# An antibody against a DUF3291 protein, mutation by mutation

A glutamate in an acidic loop of the target, a bacterial DUF3291 domain-containing protein, meets both chains of the starting antibody Fv. Hydrophobic residues lie beside it in the loop and on nearby strands.

Target sequence: MFFISITRLRLRSIWYLPGFLSSNSLSVKQLLVTPGFIAGKELIDKNLVFWTVTVWKTDADMKTFRNSPPHRKAMQKLPLWCDEATYMHWLSEDTEIPAWDAICKRTIAEGKVSKVRHPSKNHPDRNFPAIKWTKTERIFKPKIS

Starting antibody: VH: QVQLQESGPGLVKPSETLSLTCTVSGFSVSLASWHWVRQAPGKGLEWLGVILPTGSTEYNTPFTSRLTISVDTSKNQFSLKLSSVTAADTAVYYCARSFLNGFDHWGQGTLVTVSS VL: EIVLTQSPDFQSVTPKEKVTITCRASQSILSELHWYQQKPDQSPKLLIKHAFTLESGIPSRFSGSGSGTDFTLTINSLEAEDAATYYCQQRLKTPVTFGQGTKLEIK

Predicted starting complex, target first:
Amino acid sequence: MFFISITRLRLRSIWYLPGFLSSNSLSVKQLLVTPGFIAGKELIDKNLVFWTVTVWKTDADMKTFRNSPPHRKAMQKLPLWCDEATYMHWLSEDTEIPAWDAICKRTIAEGKVSKVRHPSKNHPDRNFPAIKWTKTERIFKPKIS
Amino acid sequence: QVQLQESGPGLVKPSETLSLTCTVSGFSVSLASWHWVRQAPGKGLEWLGVILPTGSTEYNTPFTSRLTISVDTSKNQFSLKLSSVTAADTAVYYCARSFLNGFDHWGQGTLVTVSS
Amino acid sequence: EIVLTQSPDFQSVTPKEKVTITCRASQSILSELHWYQQKPDQSPKLLIKHAFTLESGIPSRFSGSGSGTDFTLTINSLEAEDAATYYCQQRLKTPVTFGQGTKLEIK
Repeated sequence: MFFISITRLRLRSIWYLPGFLSSNSLSVKQLLVTPGFIAGKELIDKNLVFWTVTVWKTDADMKTFRNSPPHRKAMQKLPLWCDEATYMHWLSEDTEIPAWDAICKRTIAEGKVSKVRHPSKNHPDRNFPAIKWTKTERIFKPKIS
Repeated sequence: QVQLQESGPGLVKPSETLSLTCTVSGFSVSLASWHWVRQAPGKGLEWLGVILPTGSTEYNTPFTSRLTISVDTSKNQFSLKLSSVTAADTAVYYCARSFLNGFDHWGQGTLVTVSS
Repeated sequence: EIVLTQSPDFQSVTPKEKVTITCRASQSILSELHWYQQKPDQSPKLLIKHAFTLESGIPSRFSGSGSGTDFTLTINSLEAEDAATYYCQQRLKTPVTFGQGTKLEIK
């Protein structure tokens, strides 16, 4: 079974965007060389919303990535940068990923909120809107060593 | 680059078994779903079946009794066997990868003619 | 089984025209609708995934829209090289199904 990890983050202000983008770039470089990473995609939506999907051989592979620098350092900053943070995981027999609207609906229904310091009204109940900008999709694949 | 190439006999006699192999380069067969699709001359696309990364298979209803899809990880290949063929099975046969967002790589196709 | 019905089956078109092809699903498939282009004697080529997302390398004159049961492929300012047969596809539920195809010819 493959492990699928979904995150939705909303930055609480454009002022955090440069730090977030720099941190995301470092996390992506780490991701591409992480053992057990199969592929992933991200989407930048309206209103400073960032969606990420990653596909892994095992959940332990994903947790090792999450808990290792530089991504571990990024994880420590997200409560300050974001007013909405939701994650979801599932197991799959396949590596094909649903459409973004299906991912959004499932995350609303089944997702878990992460702690943020200044939550929006929509954060606790995952009352966030449907995805508006779908043309910004970017795919990540492992680097071949 | 990921590449898919169908191979197998272009002529099969009625009642015999059509056997095709898709050779995959640039990607591990263990990490995607692999499909067979055919197209009779002048007709549309018809999905035959899939083998998942787990080895599980699903076949289109008309083919459930005649179709076998299998994978050989040591050769990085997957295969189709269609038994008891008739002239209605004459078509171009395509292999395709389903990974992340859909059928992003297809083989070039191979024509199989069922004739005496 | 989810049936996909395309319209029209065939259209003769002039270069520079806007062309619209529709695909209707027999039940809701959310945005799990994909578009393929097939030129004579070639393999199908993925144009649009998930109703509206352009595959890498596809010209921006192609666009897709729709959700649920009604979907549209649009070619803004048709070019001669766009003469082909176009198929919609769903993979939400097995069996995977294709529309019957729409053939575009250049006048």

All structures and changes in binding here come from computation, not experiment. Numbering is sequential along each chain and follows no antibody scheme. Each round mutates the template, the best design so far.

## Round 1: heavy-chain S56T, light-chain F52Y

Heavy-chain Ser56 hydrogen-bonds to target Glu93, and light-chain Phe52 rests against target Thr134. What happens when they gain a methyl and a hydroxyl, respectively?

Result: Predicted binding is stronger, and both mutations enter the template. Each residue keeps its partner, so the contacts do not explain the gain.

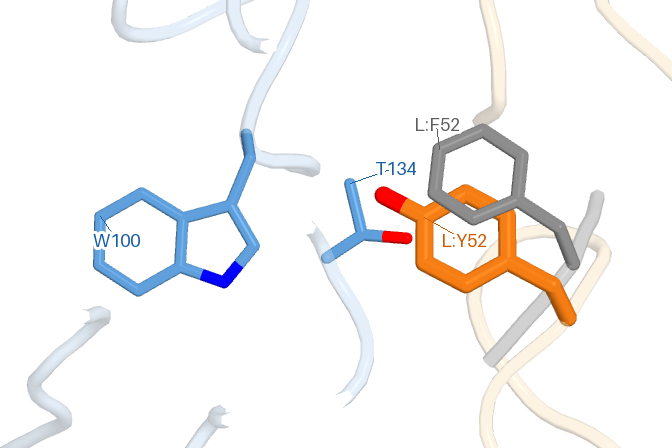
Light-chain F52Y near target Trp100 and Thr134, with the old side chain gray, the new one orange and target residues blue. In every panel, a dashed line is a polar contact in that particular model; the text follows the consensus of the predictions, so the two can differ.

## Round 2: heavy-chain T54R, light-chain T53S

Heavy-chain Thr54 lies against target Glu93 and hydrogen-bonds to it, while light-chain Thr53 only grazes target Glu137. How do arginine and serine compare?

Result: The pair strengthens predicted binding and is carried forward. Heavy-chain Arg54 trades target Glu93 for target Met1, and light-chain Ser53 hydrogen-bonds to target Glu137. Either new contact could be responsible.

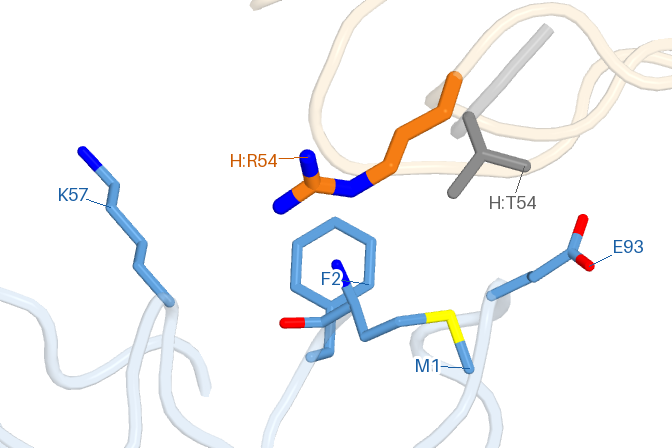
Heavy-chain T54R with target Met1, Phe2, Lys57 and Glu93.

## Round 3: light-chain H50Y

In the template, light-chain His50 hydrogen-bonds to the target's Ile97 backbone and leans on its Pro98 and Ala99. What does a larger ring do?

Result: Binding is predicted to be weaker, so the template stands. Tyrosine keeps those contacts, and the heavy chain gains others, but heavy-chain Leu100 loses its backbone hydrogen bond with target Ile97. The extra bulk may disturb how the target loop sits.

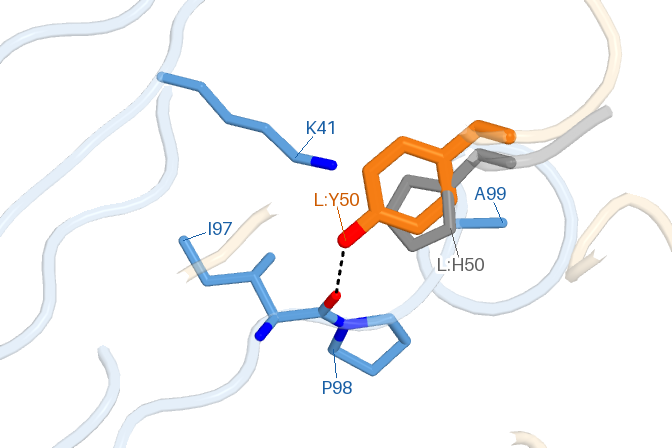
Light-chain H50Y with target Lys41, Ile97, Pro98 and Ala99.

## Round 4: heavy-chain E58K, light-chain Y52F

Heavy-chain Glu58 has no lasting contact with the target, and light-chain Tyr52 touches target Thr134. What follows from reversing the former's charge and removing the latter's hydroxyl?

Result: Predicted binding weakens, and neither mutation is kept. The lysine finds no partner and the phenylalanine still meets target Thr134, leaving the loss unexplained by contacts.

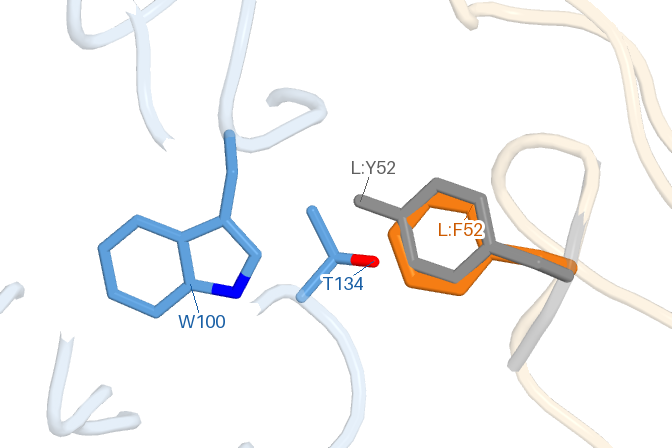
Light-chain Y52F with target Trp100 and Thr134.

## Round 5: light-chain Y52F

What if light-chain Tyr52, beside target Thr134, becomes phenylalanine with nothing else changed?

Result: Predicted binding is far weaker, and tyrosine stays. The variant cannot be placed reliably on the target. The hydroxyl appears to matter, though the contacts show neither why nor why round 4's loss is milder.

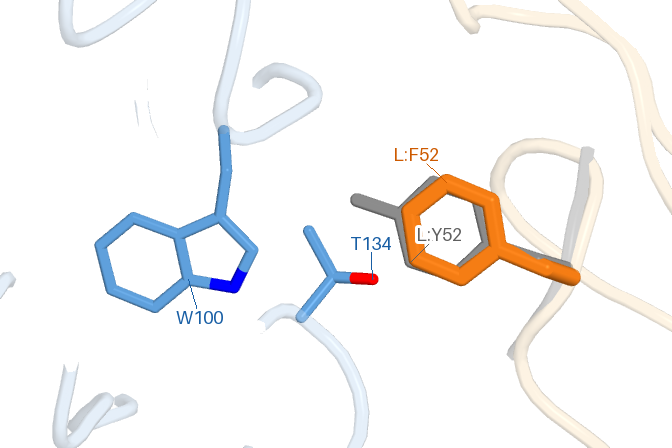
Light-chain Y52F, overlaid on the template's pose, with target Trp100 and Thr134.

## Round 6: light-chain S31K and E32F

Light-chain Ser31 hydrogen-bonds to target Asp101 through both backbone and side chain. Light-chain Glu32 lies along target Pro98 and Ala99, hydrogen-bonding to the latter's backbone. How do lysine and phenylalanine fare?

Result: The variant is predicted to bind far more weakly and is dropped. No dependable complex emerges. Lysine might seem to suit an aspartate, but it is much longer than serine, and phenylalanine cannot replace glutamate's hydrogen bond. Either could contribute.

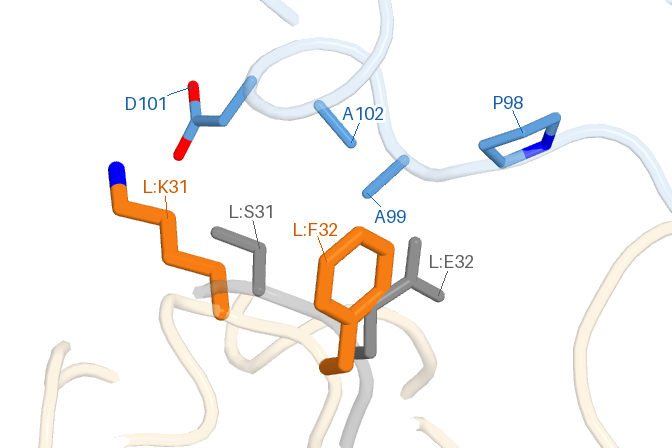
Light-chain S31K and E32F with target Pro98, Ala99, Asp101 and Ala102.

## Round 7: light-chain S31Y and H50F

Light-chain Ser31 holds target Asp101, and light-chain His50 meets target Ile97, Pro98 and Ala99. What do tyrosine and phenylalanine bring?

Result: Much weaker predicted binding leaves the template unchanged. The tyrosine makes no stable contact, the phenylalanine retains only target Ala99, and light-chain Leu30 leaves target Ala102. Lost hydrogen bonds at both positions are a plausible cause.

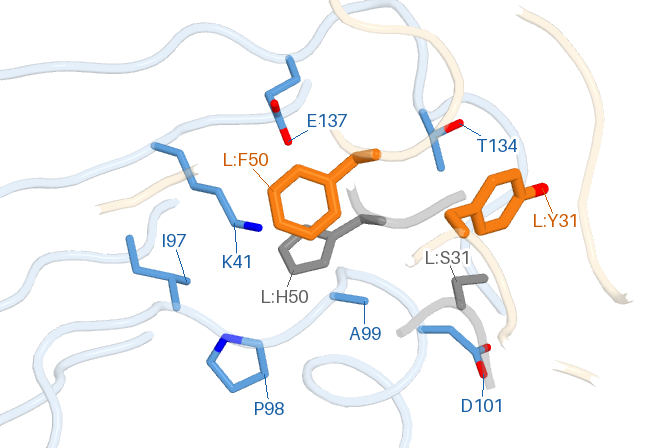
Light-chain S31Y and H50F with target Ile97, Pro98, Ala99 and Asp101.

## Round 8: heavy-chain L31V and L100Y

The backbone of heavy-chain Leu31 hydrogen-bonds to target Thr95. Heavy-chain Leu100 nestles against target Ala39 and Ile97, pairing backbones with the latter. What is the effect of shrinking one leucine and enlarging the other?

Result: Predicted binding is weaker, so both leucines remain. Valine keeps its backbone bond. Tyrosine also reaches target Gly40, Lys41 and Ile139, hydrogen-bonding to the glycine, but the backbone pairing disappears and heavy-chain Phe99 leaves target Thr95. The wider reach may cost a close fit to the loop.

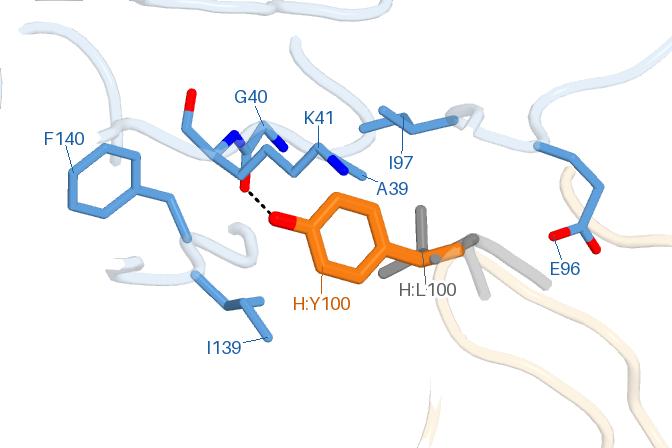
Heavy-chain L100Y with target Ala39, Gly40, Lys41, Ile97 and Ile139.

## Round 9: heavy-chain L100K, light-chain S31H

Heavy-chain Leu100 covers target Ala39 and Ile97, while light-chain Ser31 bonds to target Asp101. What changes with lysine and histidine?

Result: Predicted binding becomes far weaker, and the pair is set aside. The binder's placement is uncertain. Lysine may bring charge into a nonpolar patch, and histidine may be too bulky for the serine's site.

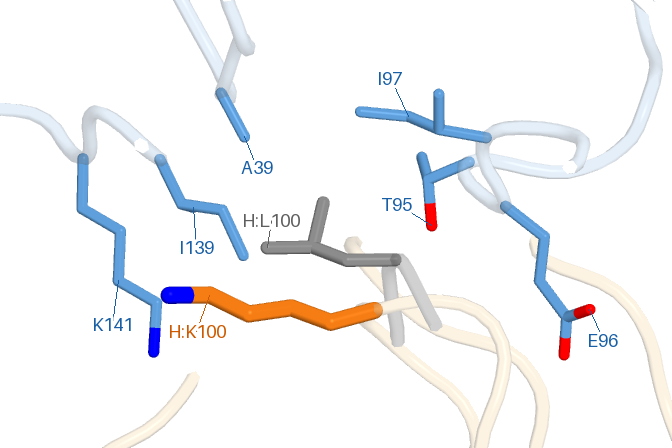
Heavy-chain L100K, overlaid on the template's pose, with target Ala39, Ile97, Ile139 and Lys141.

## Round 10: heavy-chain T56S, light-chain E32D

Heavy-chain Thr56 hydrogen-bonds to target Glu93, and light-chain Glu32 to the target's Ala99 backbone. What does trimming a carbon from each do?

Result: It makes predicted binding much weaker, and the template holds. The binder shifts, with serine just brushing target Glu93 and aspartate making no firm contact. Hydrogen bonds to the target's Ile97 backbone also vanish. Aspartate may be too short, although neither mutation is isolated.

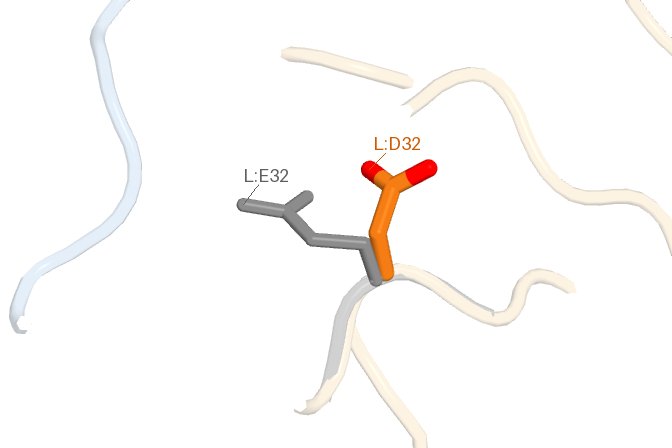
Light-chain E32D, with the template overlaid on the new pose and no target residue near enough to draw.

## Round 11: heavy-chain S98N, light-chain R91Y

Target Glu96 takes a hydrogen bond from heavy-chain Ser98 and forms a salt bridge with light-chain Arg91. How do asparagine and tyrosine serve it?

Result: Far weaker binding is predicted, and neither is adopted. No trustworthy arrangement is found. Losing a positive charge beside the acidic loop is a likely factor, but asparagine may contribute.

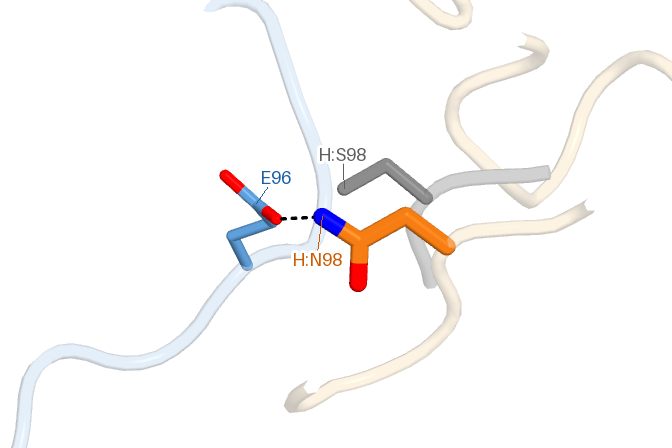
Heavy-chain S98N with target Glu96.

## Round 12: heavy-chain F99H, light-chain L30N

Heavy-chain Phe99 sits against target Ile38 and Thr95, and light-chain Leu30 against target Ala102. What happens with more polar side chains?

Result: Predicted binding weakens sharply, so the template is retained. The complex is too uncertain to interpret, but one or both sites may need nonpolar cover.

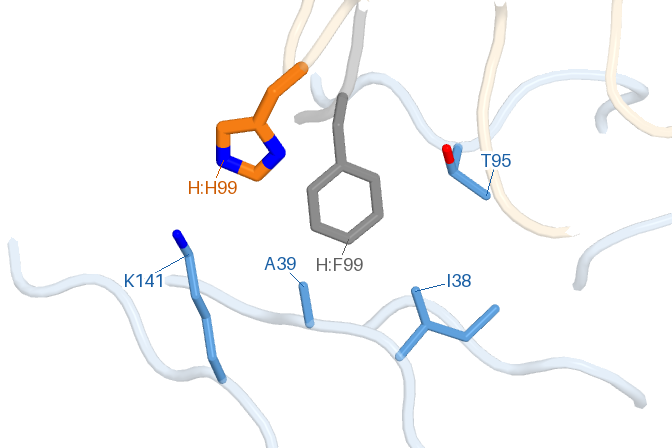
Heavy-chain F99H, overlaid on the template's pose, with target Ile38, Ala39, Thr95 and Lys141.

## Round 13: heavy-chain N101Y

Heavy-chain Asn101, in CDR-H3, only skims target Lys41, Ile97 and Ile139. How does tyrosine compare?

Result: Predicted binding is stronger, and the mutation joins the template. The ring settles against target Ile97 and Ile139, probably burying hydrophobic surface that asparagine leaves open. Light-chain Arg91 also gains a salt bridge to target Asp94 and presses against target Glu96.

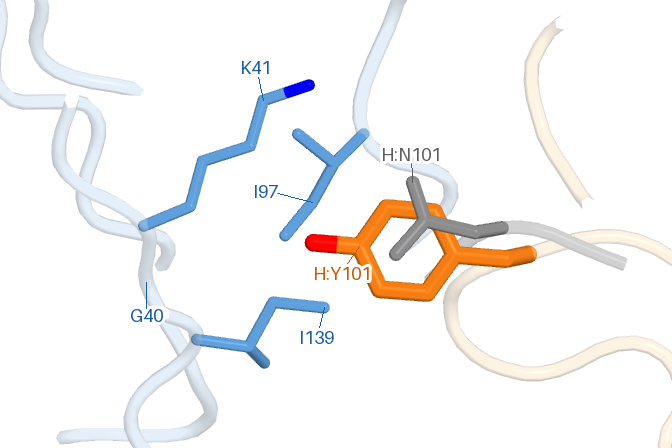
Heavy-chain N101Y with target Gly40, Lys41, Ile97 and Ile139.

## Round 14: heavy-chain R54S and Y101N

Heavy-chain Arg54 touches target Met1, and heavy-chain Tyr101 covers target Ile97 and Ile139. What do two smaller, polar residues do?

Result: The variant is discarded, its predicted binding far weaker. Serine hydrogen-bonds to target Glu93, and asparagine's backbone to target Glu96, but the old contacts are gone. Given round 13, losing the ring probably explains part of the drop.

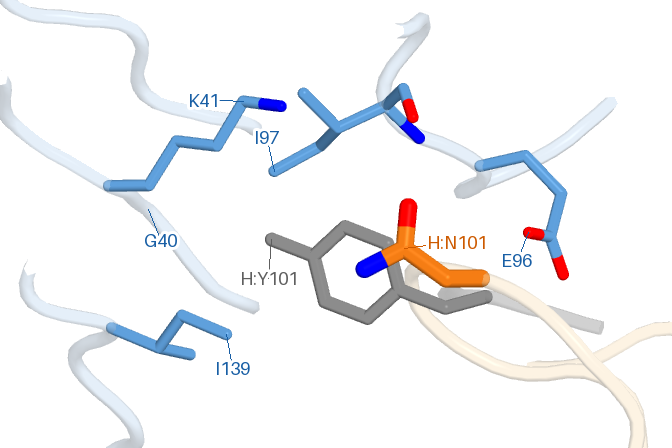
Heavy-chain Y101N with target Glu96, Ile97 and Ile139.

## Round 15: heavy-chain F99R, light-chain R91K

Heavy-chain Phe99 contacts target Ile38 and Thr95, while light-chain Arg91 bridges target Asp94 and Glu96. How do arginine and lysine fare in their places?

Result: Predicted binding is much weaker, and the template stays. The variant has no reliable modelled position. Arginine may suit the nonpolar contact poorly, and lysine may not span both acids.

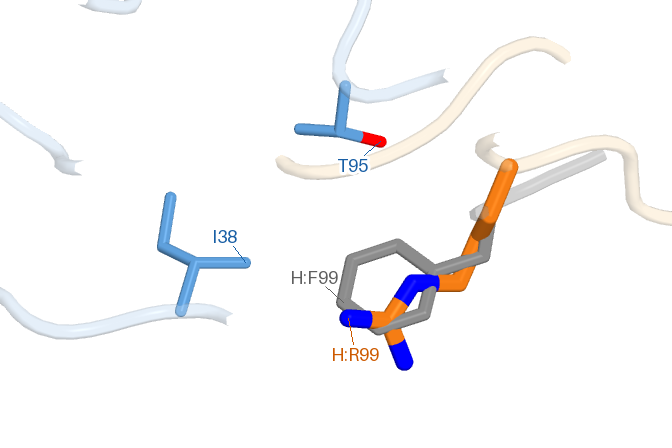
Heavy-chain F99R, overlaid on the template's pose, with target Ile38 and Thr95.

## Heavy-chain T54R, S56T and N101Y with light-chain F52Y and T53S

The best design combines the mutations of rounds 1, 2 and 13. Its predicted binding is far stronger than the starting antibody's, and its interface is modelled with confidence.

Final sequence: VH: QVQLQESGPGLVKPSETLSLTCTVSGFSVSLASWHWVRQAPGKGLEWLGVILPRGTTEYNTPFTSRLTISVDTSKNQFSLKLSSVTAADTAVYYCARSFLYGFDHWGQGTLVTVSS VL: EIVLTQSPDFQSVTPKEKVTITCRASQSILSELHWYQQKPDQSPKLLIKHAYSLESGIPSRFSGSGSGTDFTLTINSLEAEDAATYYCQQRLKTPVTFGQGTKLEIK

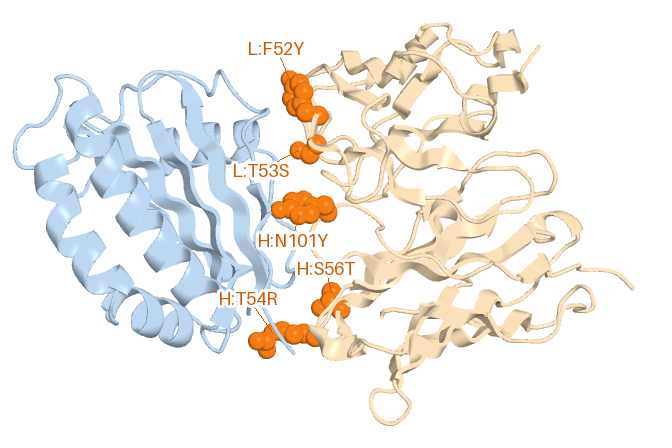
The whole final complex, with the target pale blue, the binder pale orange and side chains that differ from the start as orange spheres.

## What this target wants

The predictions favor a close fit along the target from Glu93 to Ala102. Light-chain Arg91 supplies positive charge to target Asp94 and Glu96, and a small light-chain Ser31 bonds to target Asp101. Light-chain Glu32 and His50, together with the backbone of heavy-chain Leu100, hold the target loop's backbone.

They also favor hydrophobic or aromatic side chains at heavy-chain Phe99, Leu100 and Tyr101, covering target Ile38, Ala39, Ile97 and Ile139. Tyrosine is preferred to phenylalanine at light-chain position 52, for reasons the contacts leave open.

The predictions discourage enlarging light-chain residues 31 and 50, shortening light-chain Glu32, replacing light-chain Arg91, and making heavy-chain residues 99 or 100 polar or charged. Most of these cautions rest on paired mutations, so individual blame remains uncertain.